# Substitutions in a minibinder against a LysR family regulator

The target, a LysR family transcriptional regulator from Pseudomonadota: MNKEMELLRIFRVAAESSSFRDAAVRLGTSPQGVTRAIQQLEQHYGEVLFHRSTRQVRITAFGEGLLDQVRPALERFEDLWRTPSSDRKRVPSTVSTG

The starting 87-residue minibinder: HRRRRRRLFSQVTFLIIEEFFQAFRKERGRRRRRIVRVAIDIFNEEIEAAGEPGPPVAAIEFDEDMDEDELERIMRRLRRIARARAA

Co-folded model of the target and the binder:
């Protein structure tokens, strides 16, 4: 997994958590690690993802747009690995050992 | 700038497709086909959301009977188009 994709994964968890501390617990990392990942993404995109000037963490309009794109894609990607390959599907026309 | 934000979102889509492509190269069997199906869905959804008439990329259809060569060609094509849109 490339680094930028890893940062986007952290971003999604942060956006879906009540705080960066809560996100850090879910990710198995430190709150400083979450903050650093968000800052790296913001620097890379040149856009702010969360408002932090008021000691509250709130997602920005740009952050919401990024989340809308990233969340469904990451969920689908992760679901590929959580769902074991199953051969219990109804056998389509192709099981024959031609 | 709205055009700039579209470019950034296309870059995110390319990163996601690239991750799917790397997974596709490592996987076999049914997960390999699921990777292709999901990558097609993500690509088609990004094209539709962008709303621009871009290059005439017809919606890419997944067929359950595709052989391995077709799956590879589709994944390479998705990667190429996503990269071009992110440039």
């Amino acid at each position: 997994m490339n680094k930028e994709m890893e940062l986007l994964r952290i971003f999604r968890v942060a956006a879906e958590s009540s705080s960066f501390r809560d996100a850090a617990v879910r990710l198995g990392t430190s709150p400083q690690g979450v903050t650093r990942a968000i800052q790296q993404l913001e620097q890379h995109y040149g856009e702010v993802l969360f408002h932090r000037s008021t000691r509250q963490v709130r997602i920005t309009a740009f952050g919401e747009g990024l989340l809308d794109q990233v969340r469904p894609a990451l969920e689908r990607f992760e679901d590929l690995w959580r769902t074991p390959s199953s051969d219990r599907k109804r056998v389509p026309s192709t099981v024959s050992t031609g | 700038h709205r055009r700039r934000r579209r470019r950034l979102f296309s870059q995110v889509t390319f990163l996601i497709i690239e991750e799917f492509f790397q997974a596709f190269r490592k996987e076999r069997g049914r997960r390999r086909r699921r990777i292709v199906r999901v990558a097609i869905d993500i690509f088609n959804e990004e094209i539709e959301a962008a709303g621009e008439p871009g290059p005439p990329v017809a919606a890419i259809e997944f067929d359950e009977d595709m052989d391995e060569d077709e799956l590879e060609r589709i994944m390479r094509r998705l990667r190429r188009i996503a990269r071009a849109r992110a440039a």

The site is a mostly helical, largely hydrophobic target surface, running from Tyr45 and Phe62 past Gln69 to Phe77, Leu80 and Trp81. The binder's first helix lies along it, while its second meets the end around the target's Arg76 and Leu80. All structures and binding effects here come from computation, not experiment.

## 1. What does L8A/F9L/V12L/E45H do to the starting design?

Predicted affinity falls. In the first helix, Leu9 lacks the old phenylalanine's contacts with target Phe62 and Gly65; in the second, His45 gives up a salt bridge to target Arg76. Binder Leu12 gains contacts, but no single effect can be separated.

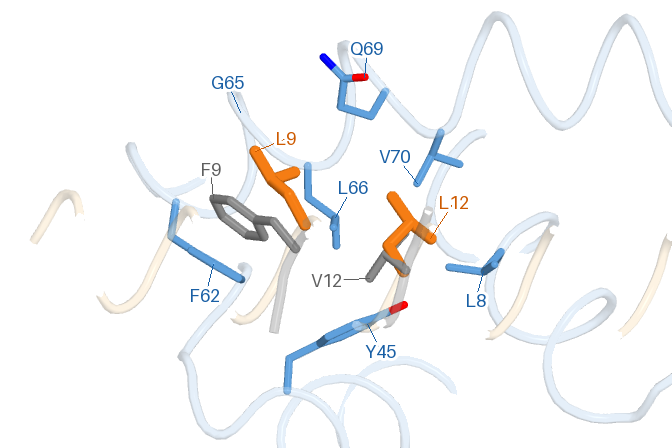
V12L and F9L near target Tyr45, Phe62, Leu66 and Gln69, with old side chains gray, new ones orange and target residues blue. In every panel, a dashed line is a polar contact in that particular model; only those that persist from model to model count as bonds in the text.

## 2. How does F20W fare?

It is predicted to be severely damaging. Tryptophan keeps the first helix against target Phe77 and Leu80 and also reaches Arg76. These contacts do not explain the loss, though the larger ring may fit poorly.

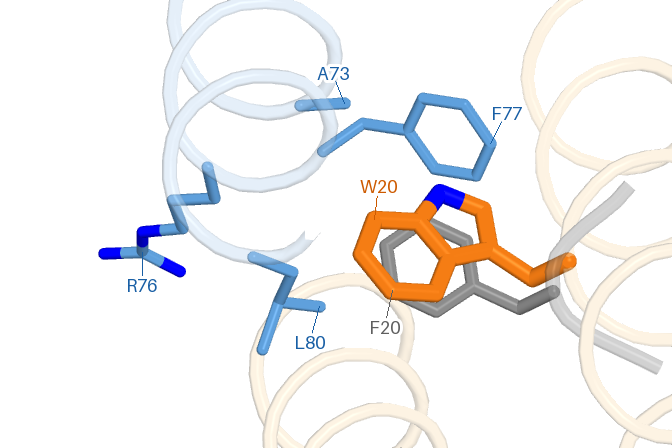
F20W beside target Arg76, Phe77 and Leu80.

## 3. What happens with L8Y?

This design is expected to be a weaker binder. Tyrosine trades target Tyr45 for Glu47, and binder Arg5 and Phe9 both lose target Phe62, suggesting that the ring crowds its neighbours.

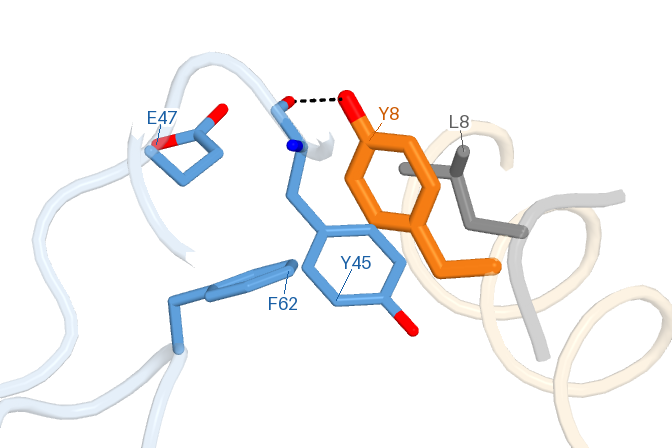
L8Y with target Tyr45, Glu47 and Phe62.

## 4. What is the effect of R31L?

Predicted affinity falls. Leucine in the second helix still touches target Trp81 but cannot replace arginine's hydrogen bond to the target's Leu80 backbone, a plausible cause. Binder Arg5 also loses its salt bridge.

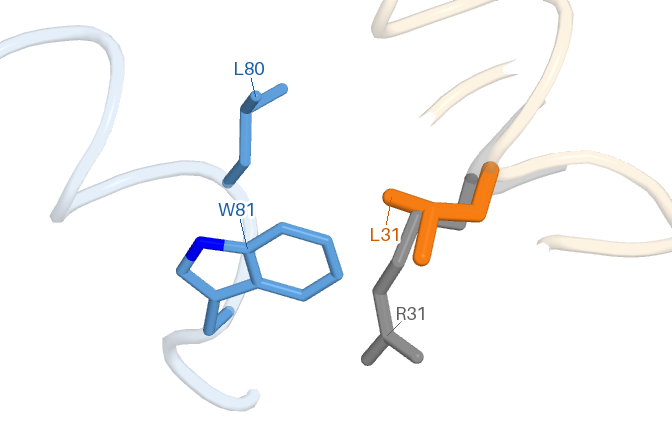
R31L near target Leu80 and Trp81, with the old binder laid onto the new pose.

## 5. What comes of F20L/E27K/R31D/E46L?

The combination is predicted to be highly damaging. Binder Leu20 no longer reaches target Leu80, Asp31 has no lasting partner, and hydrogen bonds to target Gln69 disappear. Several losses may contribute.

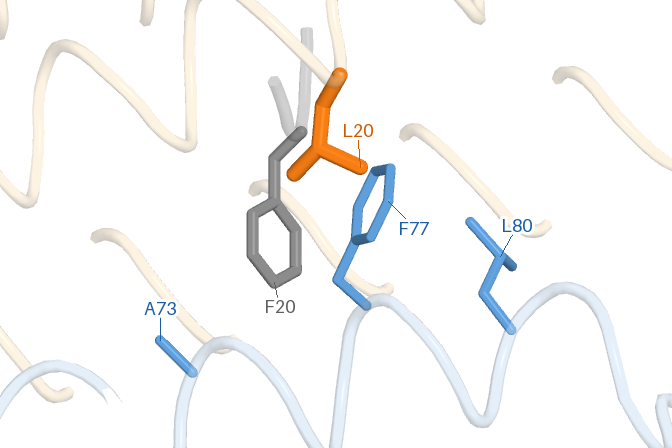
F20L beside target Phe77 and Leu80.

## 6. How does V12T/F20Y/D41W/E45P compare?

Predicted affinity falls steeply. No reliable binding arrangement emerges, so contacts cannot explain why. Adding hydroxyls at two hydrophobic contacts could be costly, as could proline in the second helix.

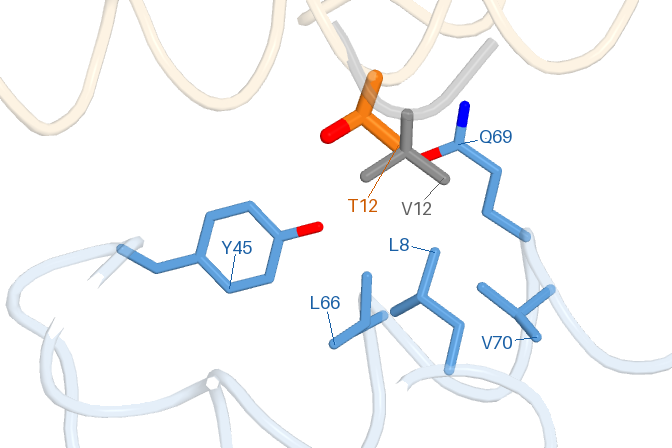
V12T near target Tyr45, Leu66 and Gln69, with the variant laid onto the earlier design's pose.

## 7. What does R5K/I16L/F20I change?

A much weaker binder is expected, and its placement is again uncertain. The original residues meet target Glu47, Met5 and Phe77, respectively, so these modest chemical changes may disturb the fit along much of the first helix.

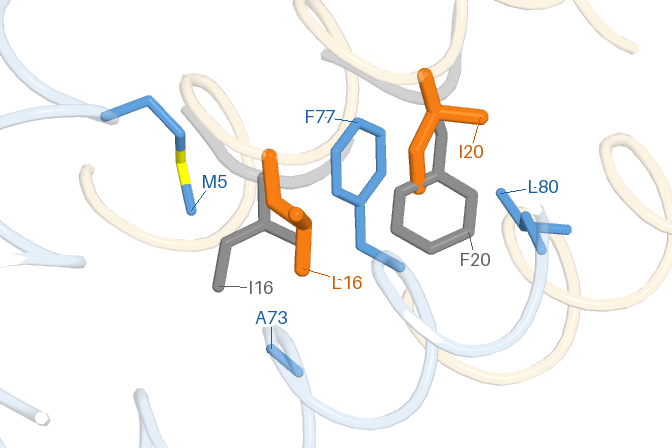
I16L and F20I with target Met5, Ala73, Phe77 and Leu80.

## 8. Where does R4M/F9Y/F20I lead?

Predicted affinity falls. Binder Tyr9 retains only target Gln69, Ile20 retains only target Phe77, and Met4 merely grazes the surface. Thinner hydrophobic packing at both former phenylalanines is a possible cause.

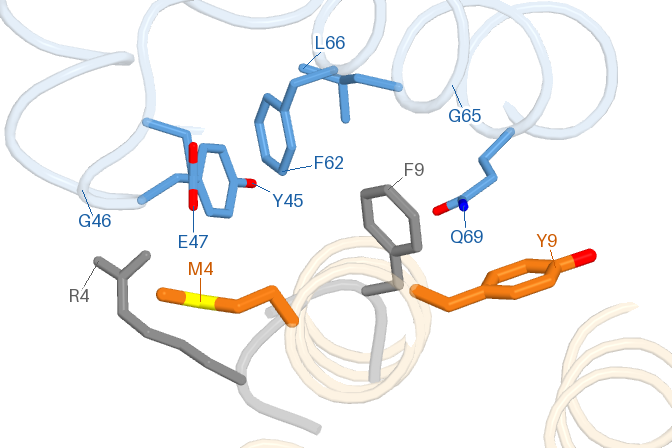
F9Y and R4M near target Glu47, Phe62, Leu66 and Gln69.

## 9. What about F9G/I16T/F20L?

These substitutions are predicted to be damaging together. Binder Gly9 has no side chain to pack, Leu20 misses target Leu80, and the binder shifts. Its Thr16 keeps the old partners, target Met5 and Ala73.

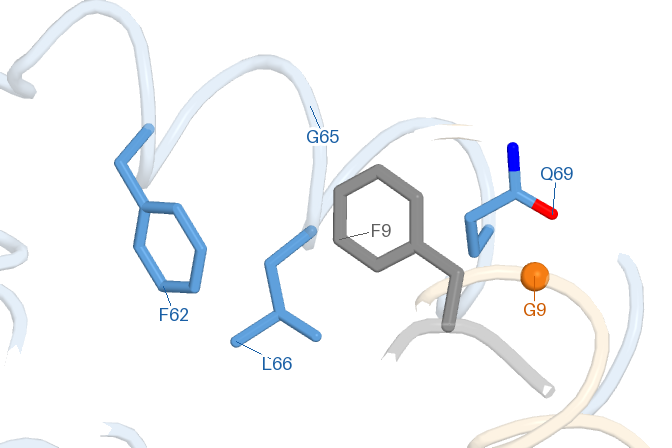
F9G beside target Phe62, Gly65, Leu66 and Gln69.

## 10. What does F9L do alone?

Predicted affinity falls. Leucine touches only target Gln69, losing the backbone hydrogen bond to it and the packing against Phe62, Gly65 and Leu66. Nearby binder residues lose contacts too, so the local fit may loosen.

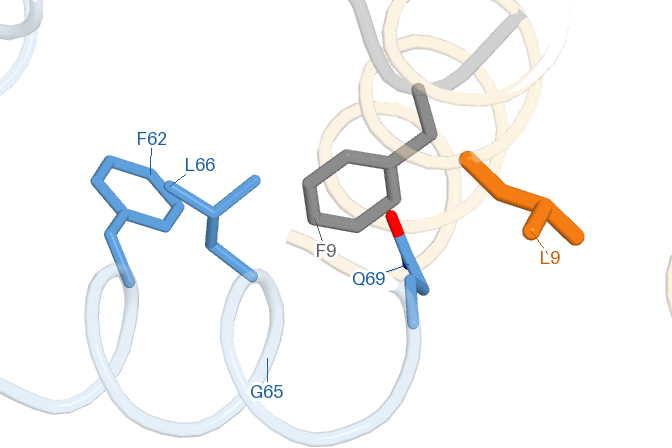
F9L with target Phe62, Gly65, Leu66 and Gln69.

## 11. How does L8I fare?

Predicted affinity rises, and this replaces the start as the working design. Isoleucine meets the same target rings, Tyr45 and Phe62, while binder Glu46 gains a hydrogen bond to target Gln69. The different branching may seat the helix better.

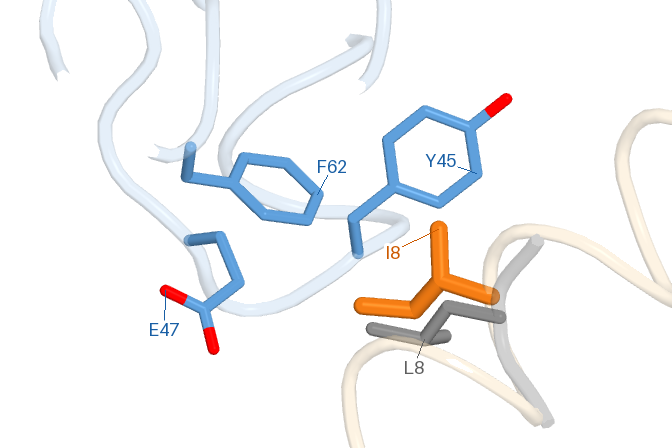
L8I beside target Tyr45 and Phe62.

## 12. What happens with F9M?

It is predicted to be tolerated, with affinity about level, and is not kept. Methionine loses target Phe62, Gly65 and Leu66 but preserves the backbone hydrogen bond to Gln69. Lost ring packing alone therefore seems insufficient to explain leucine's result.

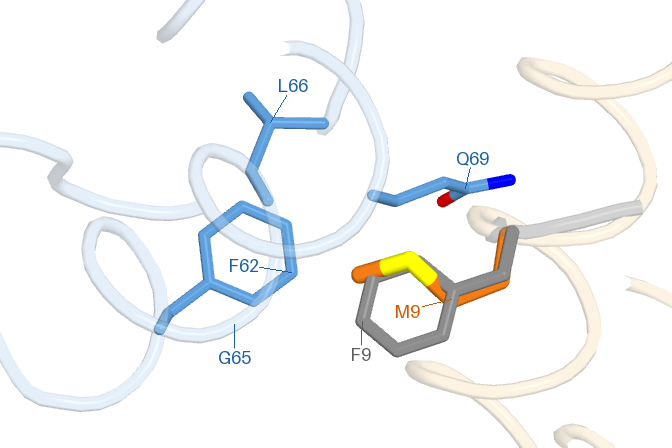
F9M near target Phe62, Leu66 and Gln69, with the old binder laid onto the new pose.

## 13. What comes of R5F/L15V/V38A/D41Q?

A stronger binder is expected, and all four substitutions enter the working design. Binder Phe5 lies against target Phe62 and Glu47, while Gln41 turns a marginal contact with target Arg76 into packing and a hydrogen bond. These gains may offset Val15 losing target Met5, but none is tested alone.

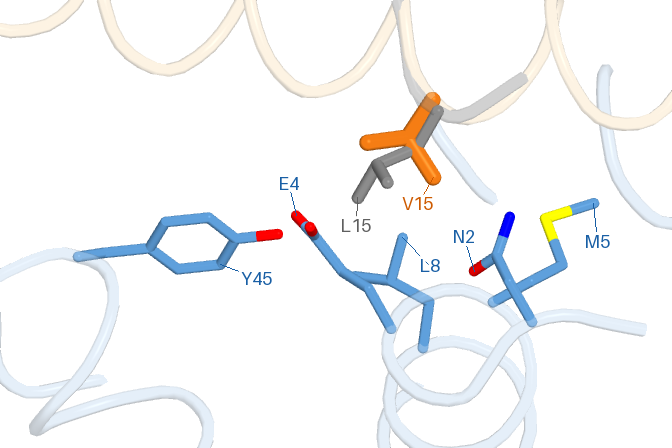
L15V with target Glu4, Met5 and Leu8.

## 14. What does F9L do in this background?

It is again predicted to be damaging. Leucine keeps only its packing on target Gln69. As before, it lacks the backbone hydrogen bond that methionine preserves, which may reflect a less suitable helix position.

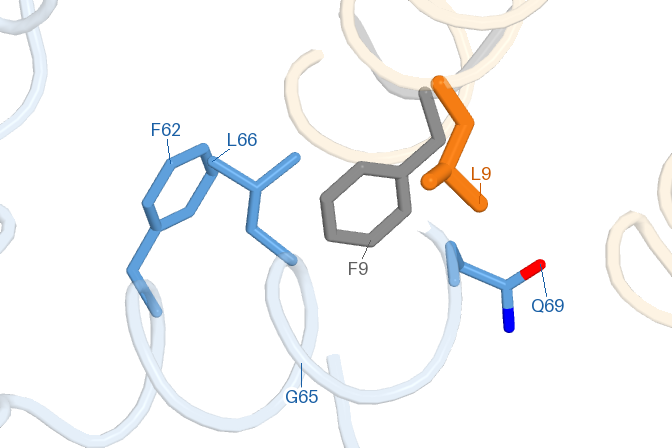
F9L beside target Phe62, Gly65, Leu66 and Gln69.

## 15. How does V12A/T13I/I42V compare?

Predicted affinity rises, and the working design takes all three. Binder Ala12 exchanges target Tyr45, Leu66 and Gln69 for target Leu8, Ile13 forfeits a hydrogen bond, and Val42 keeps its partners. Binder Ile16 now reaches target Val70 and Leu74, and binder Arg2 pairs with target Asp68. A smaller residue 12 may let the helix settle closer, though the credit cannot be divided.

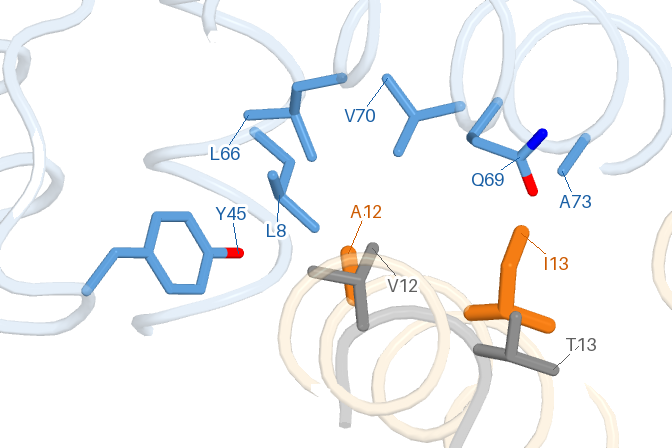
V12A and T13I near target Leu8, Leu66, Gln69 and Ala73.

## 16. What is the effect of F5Y/V15Y/E27W/E45V?

Predicted affinity falls, so the working design stands. The binder's new tyrosines add hydrogen bonds to target Glu47, Asn2 and His44, and Trp27 in the loop still touches target Trp81. However, salt bridges from binder Glu45 and Arg2 disappear, perhaps outweighing those gains.

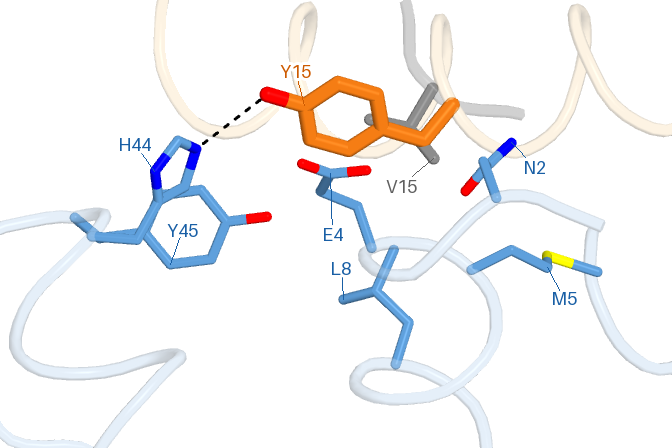
V15Y with target Asn2, Glu4, Leu8 and His44.

## What does this target want from a binder?

Design 15 is the best overall, carrying R5F/L8I/V12A/T13I/L15V/V38A/D41Q/I42V. It is expected to be a far stronger binder than the start, and its interface is modelled with confidence.

Its sequence: HRRRFRRIFSQAIFVIIEEFFQAFRKERGRRRRRIVRAAIQVFNEEIEAAGEPGPPVAAIEFDEDMDEDELERIMRRLRRIARARAA

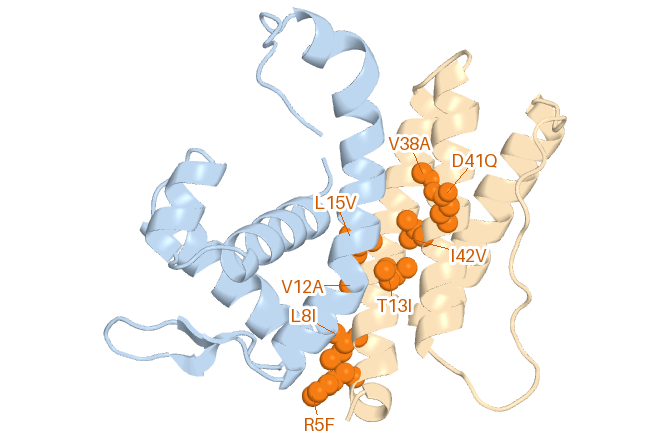
The whole final complex, with the target pale blue, the binder pale orange and side chains that differ from the start as orange spheres.

The predictions favor a hydrophobic first helix with carefully sized side chains. Binder Phe5, Ile8 and Phe9 gather around target Phe62, small Ala12 meets target Leu8, Ile16 covers target Val70, Ala73 and Leu74, and Phe20 spans target Phe77 and Leu80. Position 9 also accepts methionine. Its backbone hydrogen bond is absent from the final interface, so it appears not to be essential.

Polar contacts border this strip: binder Arg2 with target Asp68, Arg31 with the target's Leu80 backbone, and Gln41 and Glu45 with target Arg76. Support for Ile8, Phe9, Phe20 and Arg31 comes from single substitutions; the other preferences are less certain.

The predictions argue against tyrosine at binder position 8, leucine at 9 or 31, and tryptophan at 20. Every design that replaces Phe20 or Glu45 is expected to bind more weakly, although nearly all carry other changes too.